# Swapping side chains on a nanobody against a DUF910 protein

The target was a DUF910 family protein from Bacilli, possibly just one domain of it. Its binding site combined a loop, running from Gly15 through Phe17 and Tyr19 to Asp22, with helices that presented basic Lys12 and Lys13 and acidic Glu28, Glu33 and Asp36.

Target sequence: MKTVYDVRQLLKKYGTFVYTGDRIGDIELMEMEIDDLFSYKFIHQDDYTFAKLILRKERTRLSRREEKW

Starting nanobody: QVQLQESGGGLVQPGGSLRLSCAASGLTFSNYLIGWFRQAPGKEREFVAMILLSDGFTDYADSVKGRFTISRDNGKNTVYLQMDSLKPEDTAVYYCAALRRVERGGYYLYKIDSWGQGTQVTVSS

Structure prediction before any mutation:
Amino acid sequence: MKTVYDVRQLLKKYGTFVYTGDRIGDIELMEMEIDDLFSYKFIHQDDYTFAKLILRKERTRLSRREEKW
Amino acid sequence: QVQLQESGGGLVQPGGSLRLSCAASGLTFSNYLIGWFRQAPGKEREFVAMILLSDGFTDYADSVKGRFTISRDNGKNTVYLQMDSLKPEDTAVYYCAALRRVERGGYYLYKIDSWGQGTQVTVSS
């Protein structure tokens, strides 16, 4: 698992489809849904840790662009 | 209550085609999408294709892009999966699913609401 695309595929595998039309909104929603999959025991610690890291990194990258300075 | 009935599965040679149907009832199209999933023996269920019933937006797994086409018949409440250029690795039980729109964090997303019974597709020489 290396990219936001891979995290989307993991969510789709468990029947969750995230399409908000807003890049930061998608990331935030995916973080919440990944938390749920882990709390309900659908995914293991390794997948959870990698998914959260990928999403947090992308959220930080997008927040820097949103500030524009 | 949402009900889904698949049909159209069967045995076909490599390179052949099949068309699966998913007849849906008991759903409000503006609040649902229909997805196709498949499960091969000894493997986990995987996403294949989806269509958003409100506007016809579609998406596909990378493994089937260019070979499978999802569509709908508005007059009959039926969603189709046209499967062309079939390969042995496409052998699986194919399920249609209804996913209901859900609000979370100020956004909409789609979650599994109902499954069909499944239809077997076998691609073998």

Residues are numbered sequentially along each chain, without an antibody numbering scheme. All structures and binding changes here were computed, and none was measured. Each variant was built on the running best, initially the starting nanobody, and compared with it.

## M50I + R104M

The binder's Met50, in CDR2, rested on target Phe17. Its Arg104, in CDR3, lay against target Leu29 and Met32 and formed salt bridges with Glu33 and Asp36.

After M50I + R104M, the binder was predicted to hold the target more loosely. No reliable pose emerged, and the pair was dropped. Losing a positive charge beside acidic residues may have hurt, though either swap could have been responsible.

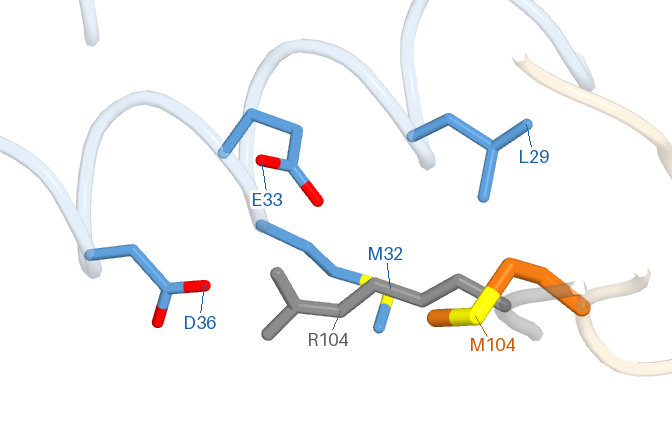
R104M beside target Leu29, Met32, Glu33 and Asp36, with the old side chain gray, the new one orange and target residues blue. These views use one predicted model apiece and draw its polar contacts as dashes; only those that persist from model to model count as bonds in the text.

## D59S + Y107R

In CDR2, Asp59 formed a salt bridge with target Lys12 and a hydrogen bond to Tyr19. In CDR3, Tyr107 lay on target Thr20 and Gly25 and hydrogen-bonded to Asp22.

When D59S + Y107R was applied, predicted binding strengthened, making this the running best. Ser59 only grazed Lys12, while Arg107 kept the packing and reached target Glu28. That new salt bridge may have outweighed the lost one.

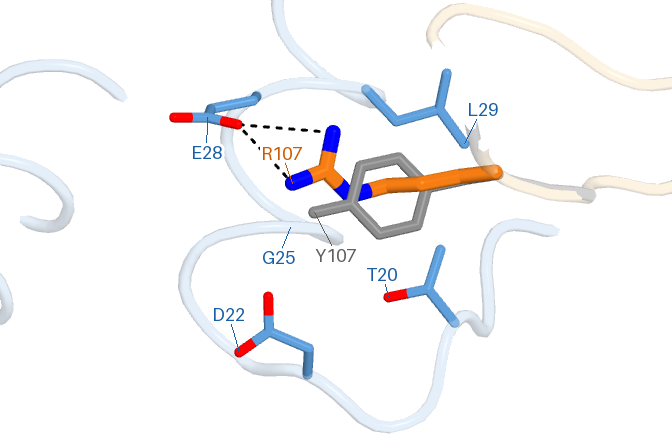
Y107R with target Thr20, Asp22, Gly25, Glu28 and Leu29.

## L109I

The binder's Leu109, in CDR3, nestled against target Val18, Leu29 and Glu33.

Set against the running best, L109I had inferior computed binding, so leucine stayed. Isoleucine touched the same residues, leaving the loss unexplained by contacts.

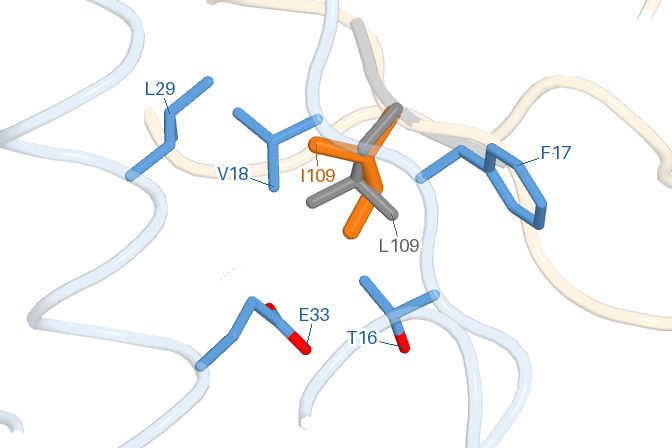
L109I among target Thr16, Phe17, Val18, Leu29 and Glu33.

## M50L + S59D

The binder's Met50 still sat on target Phe17, and Ser59 skimmed Lys12.

In simulations, M50L + S59D bound far more favorably and became the running best. Leu50 touched both Phe17 and Tyr19, the restored Asp59 regained its bonds to Lys12 and Tyr19, and the binder's Leu109 picked up target Thr16. Fuller packing and renewed charge pairing could both have contributed.

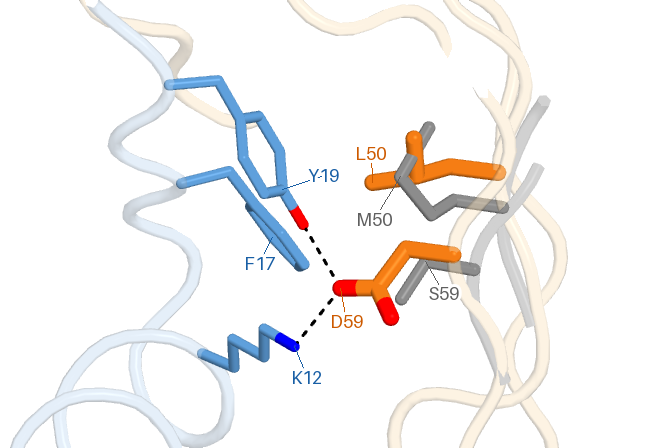
S59D and M50L with target Lys12, Phe17 and Tyr19.

## L109I on the Leu50 background

The binder's Leu109 now touched target Thr16 as well as Val18, Leu29 and Glu33.

L109I impaired modelled binding here too and was discarded. Ile109 missed Thr16, and the binder's Arg104 stopped packing against Glu33. Isoleucine branches closer to the backbone than leucine, which may have made it a poorer fit in both backgrounds.

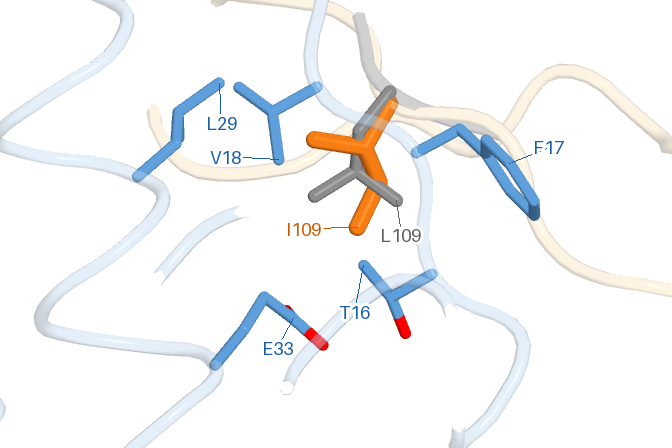
L109I beside target Thr16, Phe17, Val18, Leu29 and Glu33.

## I112R

In CDR3, Ile112 leaned on target Gly15 and shared a backbone hydrogen bond with it.

I112R seemed to leave predicted affinity much lower, and it was not kept. The complex had no dependable pose. A long, charged side chain probably suited this close approach to the target's backbone poorly.

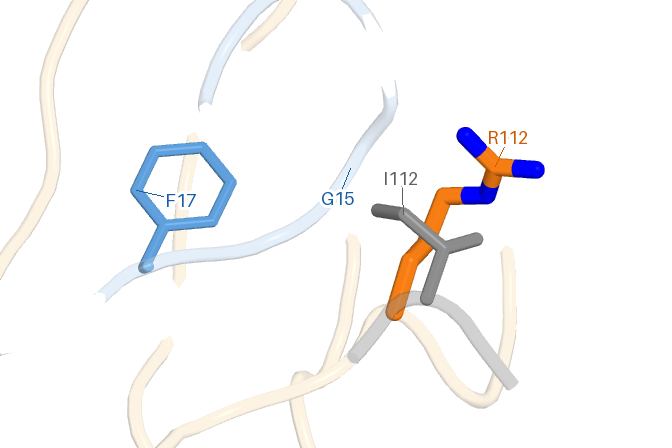
I112R near target Gly15 and Phe17.

## S54G + E103S

Neither the binder's Ser54, in CDR2, nor its Glu103, in CDR3, touched the target consistently.

After S54G + E103S, the binder was expected to hold on more tightly, and both swaps were carried forward. The new residues made no steady contact either. Altered loop flexibility or less negative charge facing an acidic surface might have helped, but the contacts offered no explanation.

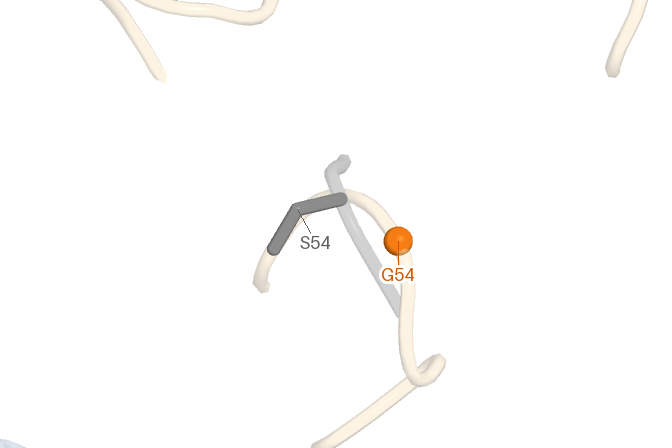
S54G, with no target residue close enough to be drawn.

## F57L + D59Y

In CDR2, Phe57 lay against target Tyr19, while Asp59 engaged both Tyr19 and Lys12.

With F57L + D59Y applied, computed binding weakened sharply, and the running best stood. Leu57 lost steady contact, Tyr59 touched Tyr19 without aspartate's polar bonds, and the binder's Leu109 left Thr16. The pair removed both an aromatic contact and a salt bridge, so the cause could not be narrowed down.

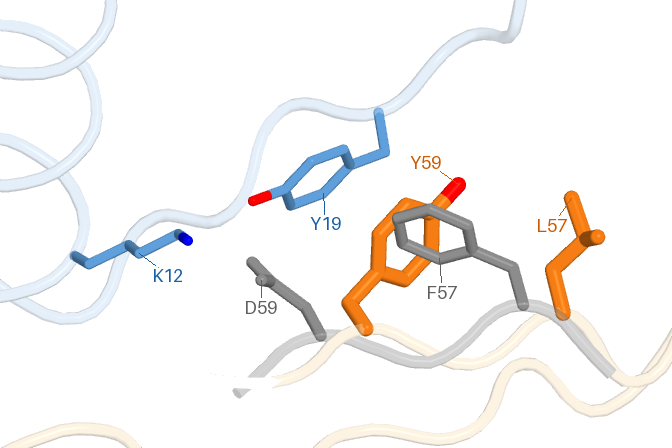
D59Y and F57L with target Lys12 and Tyr19.

## R107Y + I112S

The binder's Arg107 spanned target Thr20, Gly25 and Leu29 and paired with Glu28. Ile112 now touched Phe17 as well as Gly15.

Compared with the running best, R107Y + I112S was far inferior in predicted binding and was set aside. Tyr107 retained only Thr20 and Gly25, Ser112 kept just the backbone bond, and the binder's Leu109 lost Thr16. Thinner packing and the missing salt bridge were both plausible costs.

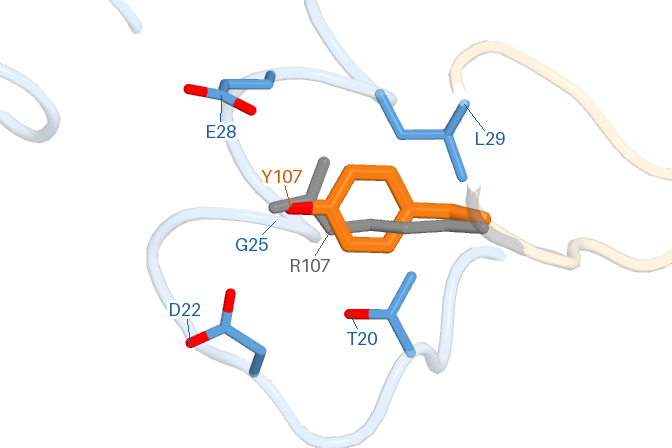
R107Y with target Thr20, Asp22, Gly25, Glu28 and Leu29.

## K111E

The binder's Lys111, in CDR3, formed a salt bridge with target Glu33.

In simulations, K111E bound much less favorably, so lysine remained. The pose was uncertain, but reversing the charge likely turned attraction to Glu33 into repulsion.

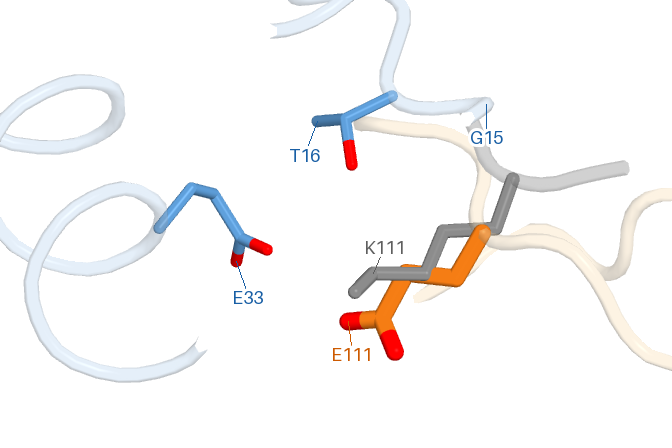
K111E near target Gly15, Thr16 and Glu33.

## L50K + R107N

The binder's Leu50 contacted target Phe17 and Tyr19, while Arg107 reached across Thr20, Gly25 and Leu29 to Glu28.

L50K + R107N severely impaired modelled binding and went no further. No trustworthy pose was found. Lysine may have buried a charge against the aromatic rings, and asparagine lacked arginine's reach and charge.

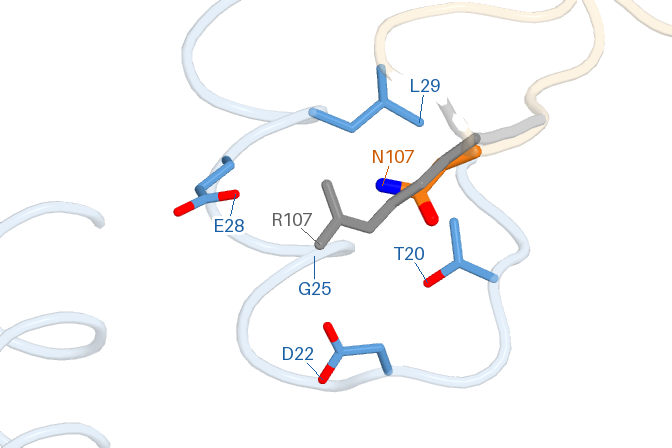
R107N with target Thr20, Asp22, Gly25, Glu28 and Leu29.

## F57Y

The ring of the binder's Phe57 rested on target Tyr19.

F57Y appeared to leave computed affinity far lower, so phenylalanine stayed. Tyr57 still touched Tyr19. The added hydroxyl may have been hard to accommodate, although the contacts did not reveal why.

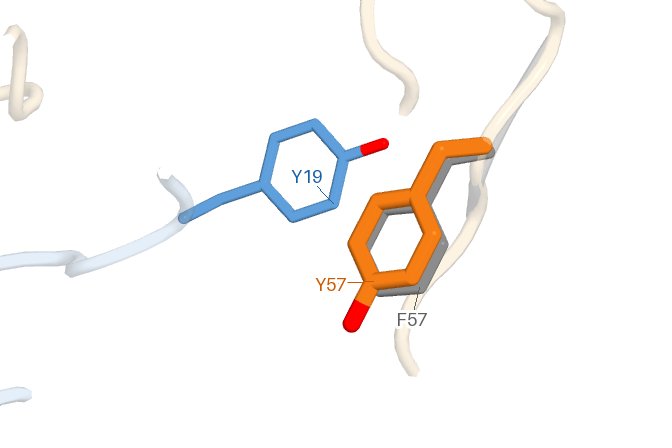
F57Y beside target Tyr19.

## R104S + Y108L

The binder's Arg104 covered target Leu29 and Met32 and paired with Glu33 and Asp36. Tyr108, also in CDR3, brushed Thr20 and Leu29.

After R104S + Y108L, the predicted grip was much looser, and neither swap was kept. The pose was unreliable. Serine could supply neither arginine's charge nor its length, though Tyr108 might also have supported the loop.

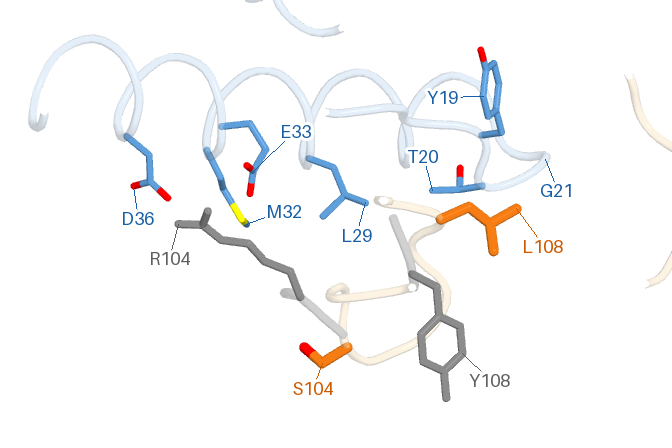
R104S and Y108L, overlaid on the earlier design's pose, with target Tyr19, Thr20, Leu29, Met32, Glu33 and Asp36.

## L52G + K111G

In CDR2, Leu52 touched target Tyr19, while the binder's Lys111 paired with Glu33.

When L52G + K111G was applied, expected binding fell steeply, and the variant was dropped. It gave no convincing pose. Glycine removed both side chains and may have loosened both loops.

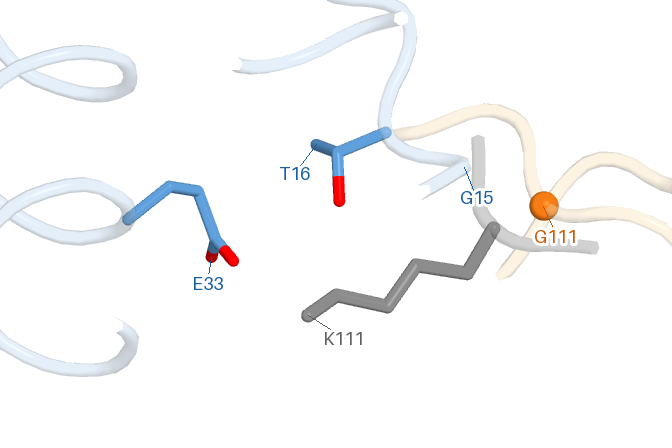
K111G near target Gly15, Thr16 and Glu33.

## L52Y

The binder's Leu52 offered an aliphatic surface to target Tyr19.

Set against the running best, L52Y showed superior predicted binding and took its place. Tyr52 kept the Tyr19 contact, while the binder's Leu50 gave it up. A broad aromatic ring perhaps covered Tyr19 better than leucine had.

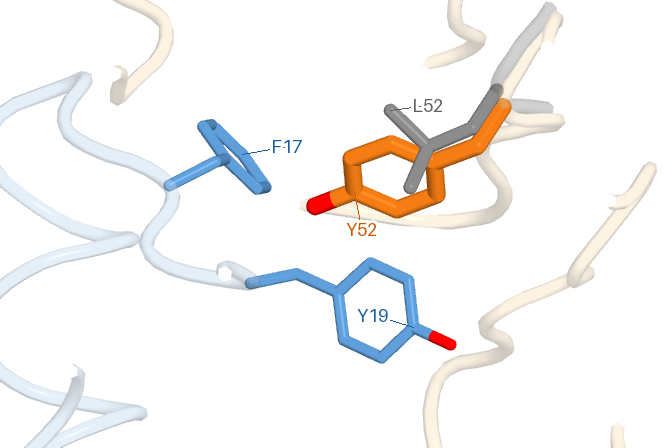
L52Y with target Phe17 and Tyr19.

## G105N + R107Y

In CDR3, Gly105 grazed target Met32, and Arg107 lay along Thr20, Gly25 and Leu29, paired with Glu28.

In simulations, G105N + R107Y bound about as favorably as the running best, which was retained. Asn105 settled on Met32, and Tyr107 kept the packing but traded the Glu28 salt bridge for a hydrogen bond to Asp22. The binder's Leu109 lost Thr16 and Val18. Gains and losses may have cancelled, suggesting that arginine was not essential at 107.

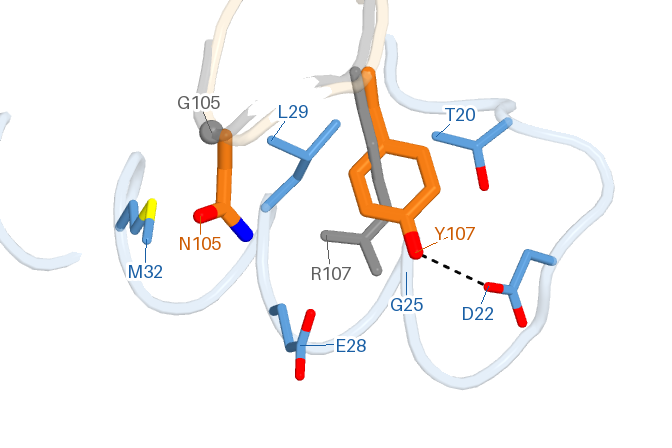
R107Y and G105N with target Thr20, Asp22, Gly25, Glu28, Leu29 and Met32.

## F57L + G105S

The binder's Phe57 sat against target Tyr19, and Gly105 lightly touched Met32.

F57L + G105S greatly impaired computed binding and was not adopted. Leu57 still reached Tyr19, and Ser105 skimmed Leu29 and Met32, but the binder's Leu109 lost Thr16 and its Ile112 lost Phe17. Either swap might have shifted how CDR3 sat.

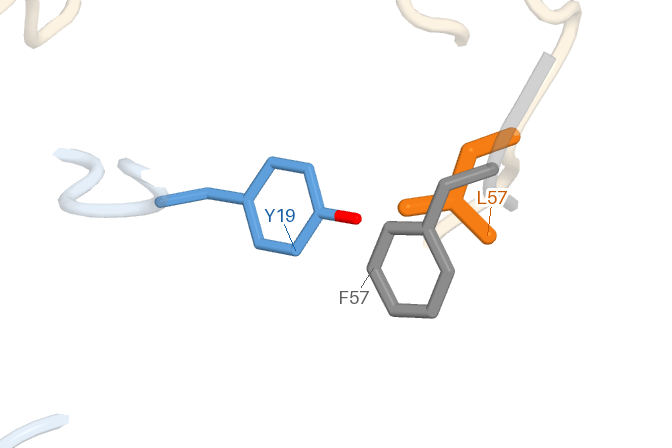
F57L beside target Tyr19.

## The overall best design

The best design was the L52Y variant, carrying M50L, L52Y, S54G, E103S and Y107R relative to the start. It was predicted to bind far better than the starting nanobody, with a confidently modelled interface.

Final sequence: QVQLQESGGGLVQPGGSLRLSCAASGLTFSNYLIGWFRQAPGKEREFVALIYLGDGFTDYADSVKGRFTISRDNGKNTVYLQMDSLKPEDTAVYYCAALRRVSRGGRYLYKIDSWGQGTQVTVSS

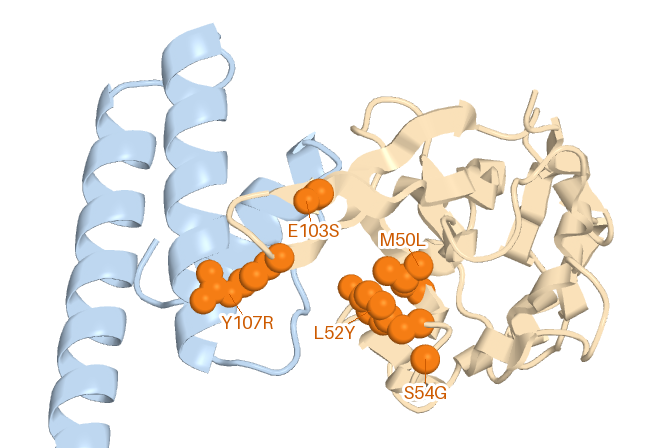
The final complex, with the target pale blue, the binder pale orange and side chains that differ from the start as orange spheres.

## What this target wants

The predictions favored nonpolar and aromatic cover for the target's loop. Binder Phe37, Phe47, Leu50, Leu99 and Ile112 surrounded target Phe17, while Tyr52 and Phe57 met Tyr19. The backbones of binder Tyr110 and Ile112 hydrogen-bonded to that loop, and Leu109 fitted between it and the neighboring helix.

Around this core, the models favored complementary charges. Binder Arg104 and Lys111 faced target Glu33, with Arg104 also reaching Asp36, and Arg107 met Glu28, though tyrosine at 107 held level alongside Asn105. Binder Asp59 and Glu44 paired with target Lys12 and Lys13.

Single swaps argued against isoleucine at 109, tyrosine at 57, glutamate at 111 and arginine at 112. Paired swaps suggested, less firmly, keeping Arg104 and avoiding lysine at 50 or leucine at 57. Even chemically similar replacements could carry a large predicted cost.